# Substitutions in a minibinder against a DUF6385 domain-containing protein

The binder covered a surface of strands and loops on its target, a DUF6385 domain-containing protein, where glutamates and an arginine lay among aromatic rings, a proline and a leucine. All structures and binding effects were computed with a model rather than measured.

Target sequence: MRQSQTAVLERNTTLTGEFATEPYEAAWAGEARWFVQVLERSASDAALTLTAQVSPDGLTWCDHDDAARSTEGRELTTWTVREFGQWLRLRGEVTPAGAQVKVRIYLAVKG

Starting binder, 88 residues: GIRVVIHINRIIDEKGNPVVQIYIYLRKGNKQDPHVYFIPAKKATPDKIIKVIRDTIKGKDVTFIKLYIGRVEYEFDNPGDEWAEAIQ

Predicted starting complex, target first:
């Protein structure tokens, strides 16, 4: 049976400023899809900028080659990531400064 | 409180030896504190793995544990020791 998993990396988390999600060990997987759900925002223009990061050991991280994303005004933002090796996370920033966004972040992963 | 994410994986180290990796990630606010341990696979009993985790989180105000044993995920809100049963 083909293996798949959906992990919730941020569960109803209020984010402000710069942040990074908990890491996910992804060495078993060939592809992944991010889902970033905005549950609440402190202002109508509050949004997240998001960059996937990869790591060989879960300790030292670098940005994936993939483009940065923004939630803009959307309630649900999604994109795929491939060729990520061992560990995955998202880093990002809440914009504008001082804004807050409450999120649920999923990583859907397949072998 | 402190959020803890644990990954327990069986891997091959750089010398070709089978080991169990215990990755323990602690977060409080924006502060992240990852720890990694390796135990030779032949010595990686459930009790040994549990001890490593317990020693790492000892004395901390842990309010959430997420535990991955391979691809199986467990979640524990405001846990006592019930996470250890999943490793047994």
């Amino acid at each position: 049976m083909r293996q798949s998993q959906t992990a919730v990396l941020e569960r109803n988390t209020t984010l402000t400023g710069e942040f990074a999600t908990e890491p996910y060990e992804a060495a078993w997987a060939g592809e992944a899809r991010w889902f970033v759900q905005v549950l609440e925002r402190s202002a109508s223009d509050a949004a997240l900028t998001l960059t996937a990061q990869v790591s060989p050991d879960g300790l030292t991280w670098c940005d994936h080659d993939d483009a940065a994303r923004s939630t803009e005004g959307r309630e649900l933002t999604t994109w795929t990531v491939r060729e990520f090796g061992q560990w995955l996370r998202l880093r990002g920033e809440v914009t504008p400064a001082g804004a807050q966004v409450k999120v649920r972040i999923y990583l859907a992963v397949k072998g | 409180g402190i959020r803890v994410v644990i990954h327990i994986n069986r891997i091959i180290d750089e010398k070709g030896n089978p080991v169990v990796q215990i990755y323990i990630y602690l977060r409080k606010g924006n502060k992240q504190d990852p720890h990694v341990y390796f135990i030779p696979a032949k010595k990686a009993t459930p009790d040994k793995i549990i001890k490593v985790i317990r020693d790492t989180i000892k004395g901390k105000d842990v309010t959430f544990i997420k535990l991955y044993i391979g691809r199986v995920e467990y979640e524990f809100d405001n846990p006592g020791d019930e996470w250890a049963e999943a490793i047994q």

Each step made one substitution in the parent sequence, meaning the best design up to that point.

## Step 1: E73M

The E73M variant was predicted to associate with the target more readily than the starting design, and it became the parent sequence. On binder strand 5, glutamate had grazed target Q5, T6 and A7, while methionine only brushed Q5. These contacts did not explain the gain, though shedding a negative charge near an acidic surface may have helped.

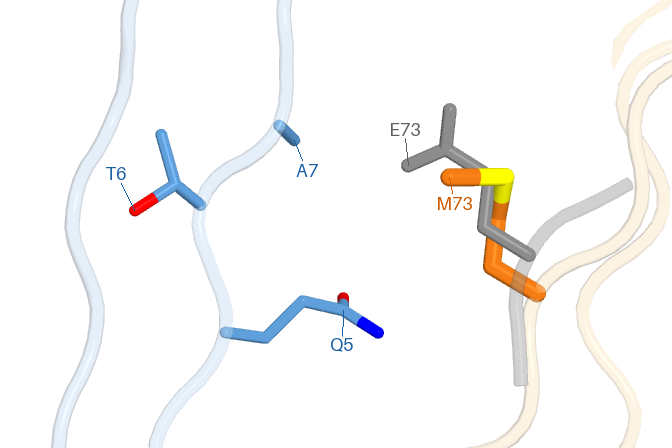
E73M beside target Q5, T6 and A7, with the old side chain gray, the new one orange and target residues blue. Here and below, any dashes link polar atoms that lie close in one sampled model; the text goes by what most predictions agree on, which may be fewer bonds.

## Step 2: E75L

As a result of E75L, predicted affinity fell. The glutamate, also on strand 5, had formed a salt bridge with target R11. Leucine, with no charge to offer the arginine, found no lasting partner, so E75 stayed.

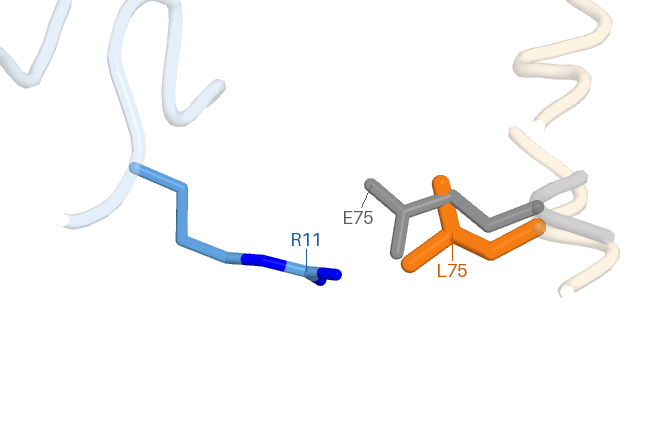
E75L beside target R11.

## Step 3: R27F

Following R27F, the binder was expected to bind less tightly, and R27 was retained. This strand 2 position traded a salt bridge with target E10 for packing against target E22. Several other contacts rearranged, but apparently did not make up for the missing charge pair.

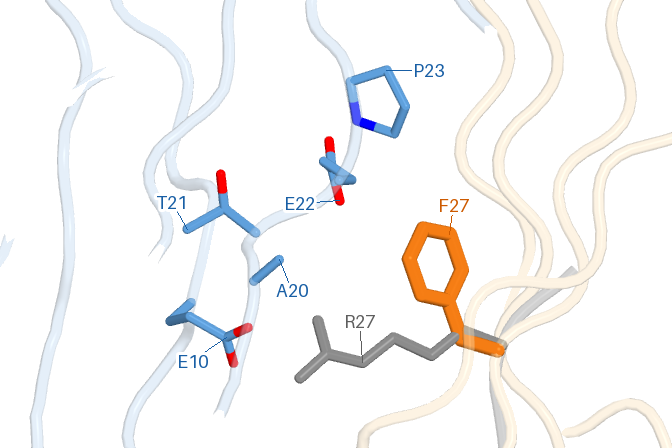
R27F with target E10 and A20 through P23.

## Step 4: V36Y

The complex bearing V36Y was predicted to be far looser than that of the parent sequence, which kept its valine. On strand 3, V36 had lightly touched target L59. Tyrosine yielded no reliable binding pose, so crowding by the larger ring was only a possible explanation.

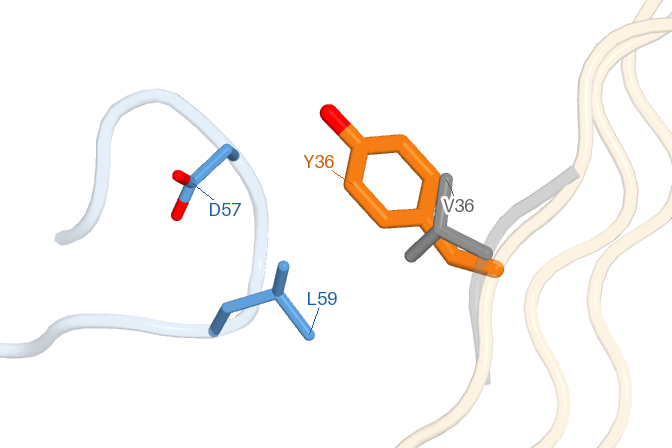
V36Y near target D57 and L59.

## Step 5: R71G

R71G weakened the computed affinity and was dropped. In this binder loop, glycine preserved the backbone hydrogen bond to target Q5 but lost arginine's packing against target W28. That loss, perhaps with added loop flexibility, probably accounted for the decline.

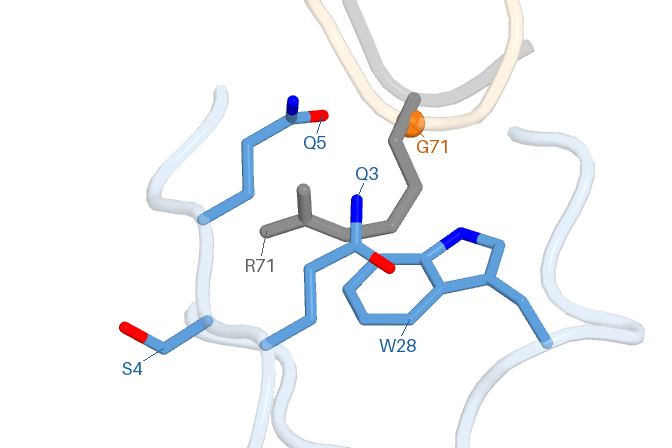
R71G with target Q3, Q5 and W28.

## Step 6: Y25A

For the Y25A variant, predicted affinity declined sharply, and Y25 stayed. The strand 2 tyrosine had rested against target E22 and P23. With only alanine's methyl group there, the binder could not be placed with confidence, suggesting that the ring helped seat it on this target loop.

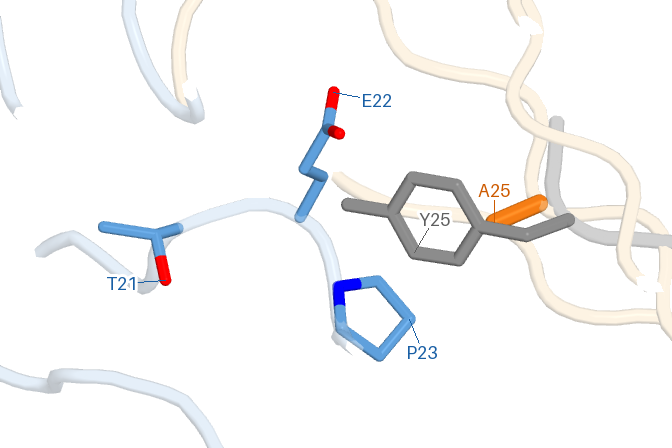
Y25A beside target T21, E22 and P23.

## Step 7: Y25R

The Y25R variant was modelled as associating far less readily than the parent sequence and was discarded. Arginine could in principle have paired with target E22, yet no dependable pose emerged. Together with the alanine result, this suggested a need for tyrosine's flat ring that length and charge could not meet.

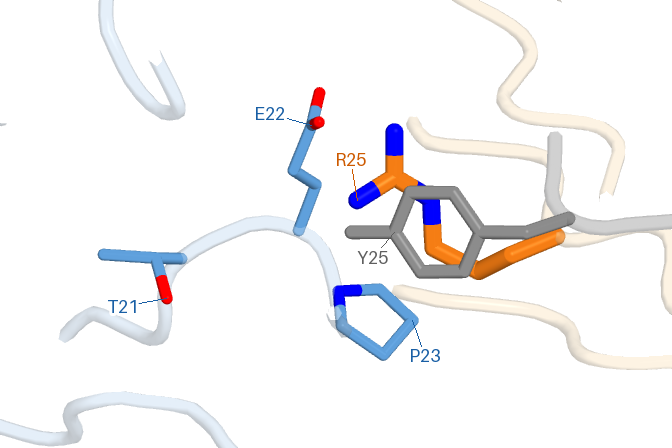
Y25R beside target T21, E22 and P23.

## Step 8: Y68M

With Y68M, predicted affinity was neither gained nor lost, and the parent sequence stood. Both side chains packed from strand 4 against target Y24, so a flexible hydrophobic group seemed sufficient. Binder E75 also lost its salt bridge to target R11, hinting that this bridge alone might not explain step 2.

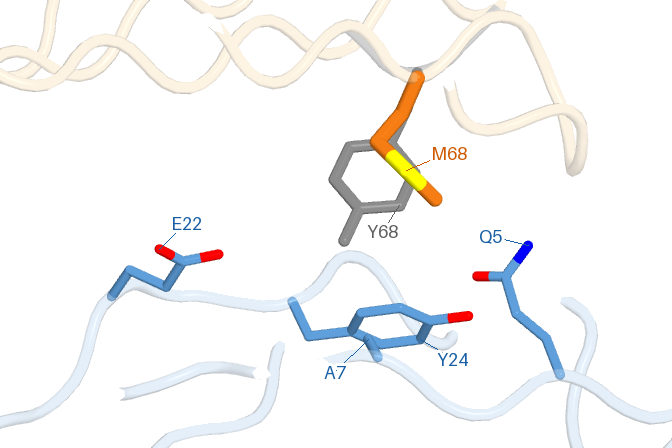
Y68M among target Q5, A7, E22 and Y24.

## Step 9: R71H

After R71H, the binder was expected to hold about as tightly as the parent sequence, which kept R71. Histidine maintained the loop's backbone hydrogen bond to target Q5 and its packing on W28, and added contacts with Q3. Set against glycine, this suggested that reaching target W28 mattered more than carrying a charge.

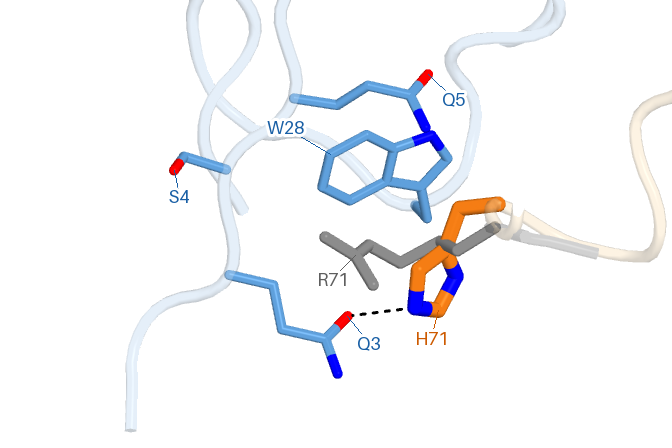
R71H with target Q3, Q5 and W28.

## Step 10: M73Q

The modelled complex bearing M73Q was about as tight as before, so M73 remained. Glutamine packed against target Q5 and hydrogen-bonded to the backbone of T6, while binder K66 lost its bonds to target V8 and E22. The similar showing of two uncharged residues fitted the idea that removing glutamate's charge had helped.

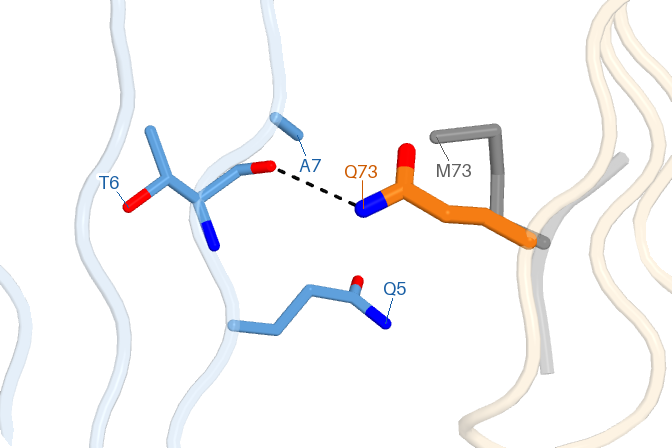
M73Q beside target Q5, T6 and A7.

## Step 11: R27Q

R27Q lowered the predicted affinity and was not adopted. Glutamine made no persistent contact in place of the salt bridge to target E10, and binder Q32 lost a hydrogen bond to target R89. An aromatic and a polar replacement had now both fallen short, pointing to a need for positive charge.

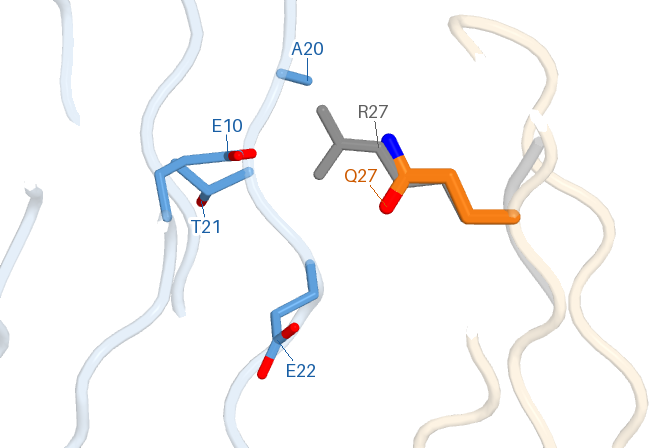
R27Q with target E10 and A20 through E22.

## Step 12: Q21R

For the Q21R variant, computed affinity improved, and R21 joined M73 in the parent sequence. Glutamine on strand 2 had only skimmed target W87. Arginine packed against that ring and formed a salt bridge with target E25, so both its reach and its charge plausibly contributed.

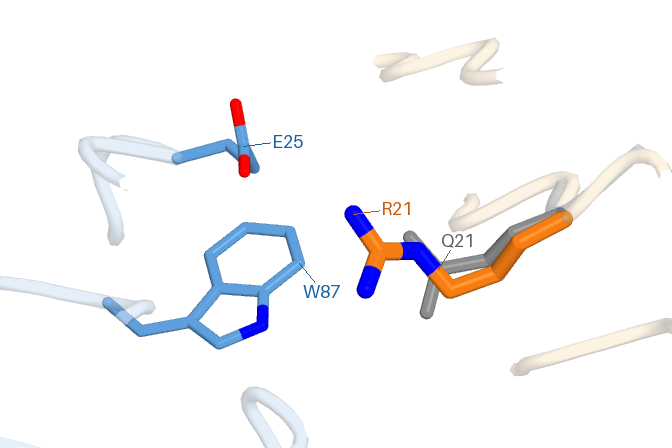
Q21R near target E25 and W87.

## Step 13: Q32I

The Q32I variant was predicted to associate less readily and was set aside. Glutamine on strand 3 had hydrogen-bonded to the backbone of target A20, whereas isoleucine merely grazed A20, T21 and E22. Binder R21 also lost its contacts. The branched side chain apparently offered too little packing in return.

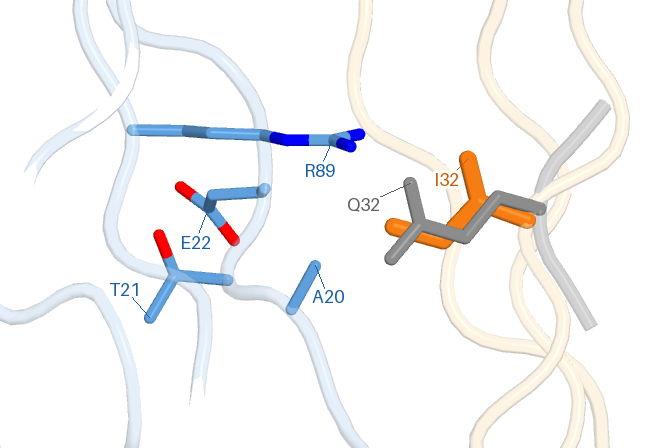
Q32I with target A20, T21, E22 and R89.

## Step 14: K66Y

As a result of K66Y, much predicted affinity was lost, so K66 stayed. On strand 4, tyrosine kept the hydrogen bond to the backbone of target V8 and packed against that residue, but gave up the salt bridge to target E22. That bridge had vanished harmlessly in step 10, so the ring's bulk may also have mattered.

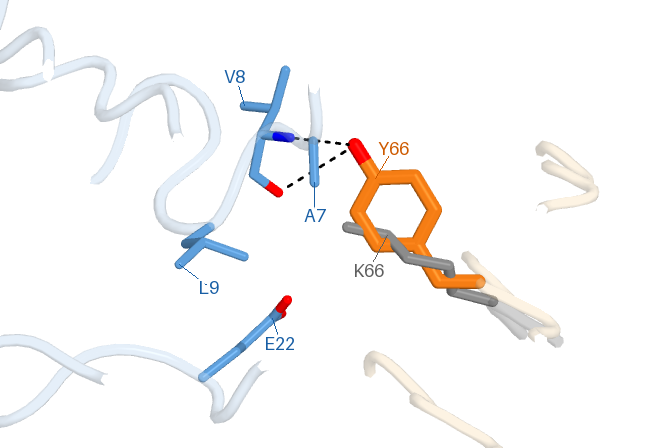
K66Y among target A7, V8, L9 and E22.

## Step 15: Q32F

Following Q32F, the binder was expected to bind far more tightly, and F32 entered the parent sequence. Phenylalanine exchanged the hydrogen bond to target A20 for packing against T21 and E22, where its broad ring probably fitted better than isoleucine had. Binder R3 gained a salt bridge to target E22, and binder H7 a hydrogen bond to the backbone of target P23, although binder R21 lost its contacts.

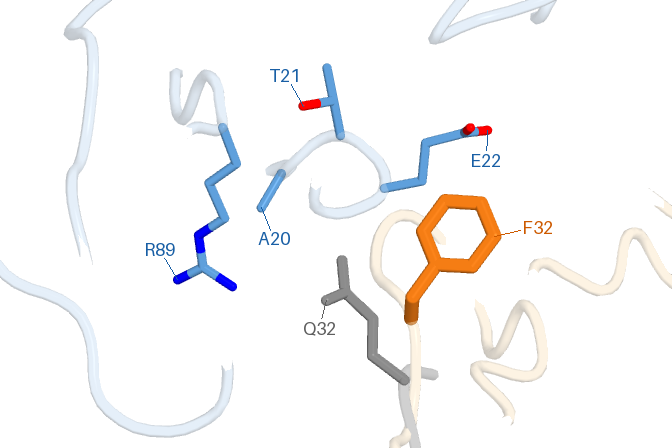
Q32F with target A20, T21, E22 and R89.

## Step 16: F32Y

The complex bearing F32Y was predicted to be about as tight as that of the parent sequence, which kept F32. Tyrosine lay against the same target residues, T21 and E22. The shared ring thus seemed to be the useful feature, with no net benefit from the hydroxyl.

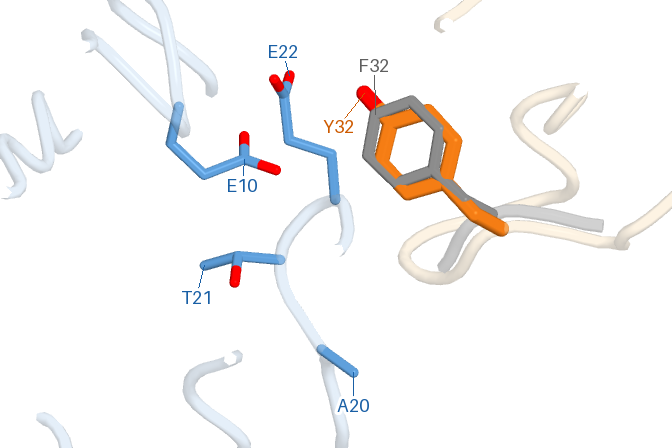
F32Y with target E10 and A20 through E22.

## Step 17: N30I

N30I greatly weakened the computed affinity and was rejected. From a binder loop, asparagine had packed against target L15 and F19, hydrogen-bonded to the backbone of T16 and E18, and paired backbone to backbone with A20. Isoleucine packed against target E18 and F19 but made none of those bonds, suggesting that the small amide had anchored the loop.

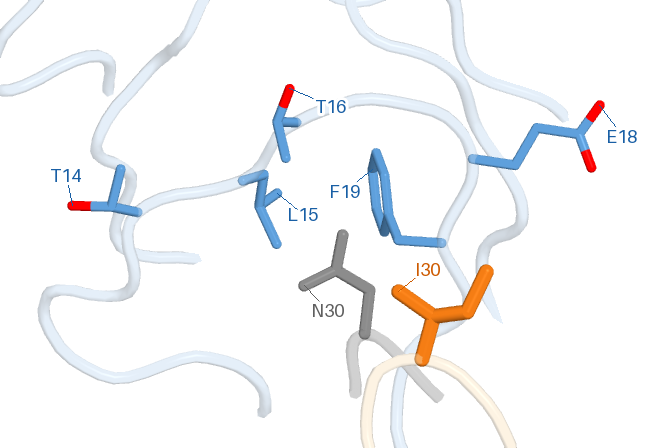
N30I beside target T14, L15, T16, E18 and F19.

## The final design: Q21R+Q32F+E73M

The best design carried Q21R+Q32F+E73M. It was predicted to bind far better than the starting design, through a confidently modelled interface.

Final sequence: GIRVVIHINRIIDEKGNPVVRIYIYLRKGNKFDPHVYFIPAKKATPDKIIKVIRDTIKGKDVTFIKLYIGRVMYEFDNPGDEWAEAIQ

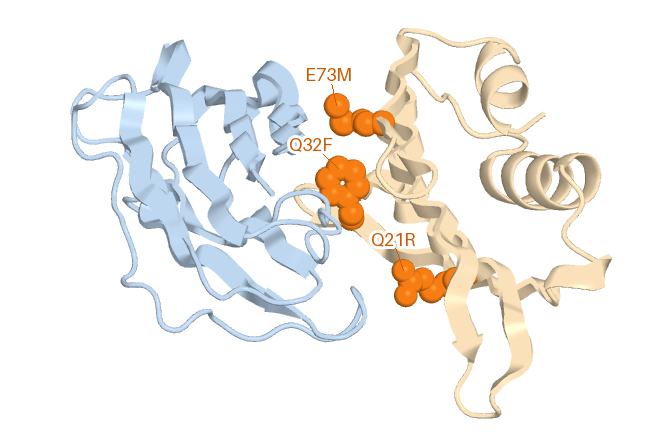
The whole final complex, with the target pale blue, the binder pale orange and the side chains of Q21R+Q32F+E73M as orange spheres.

## What this target wanted from a binder

The predictions favored aromatic rings against the target loop from T21 to P23: tyrosine at binder position 25, and phenylalanine or tyrosine at 32. Nearby, they favored asparagine at binder position 30, bonded to the target backbone.

They also favored complementary charges, with binder R27 facing target E10, binder K66 facing target E22, and binder E75 near target R11. Arginine at binder position 21 helped when introduced, although neither its salt bridge nor that of E75 persisted in the final model.

Other binder positions allowed a choice: tyrosine or methionine at 68, arginine or histidine at 71, and methionine or glutamine in preference to glutamate at 73. The substitutions most strongly disfavored were Y25A, Y25R, N30I, V36Y and K66Y. Smaller but clear predicted losses argued against uncharged replacements at 27, leucine at 75, glycine at 71 and isoleucine at 32.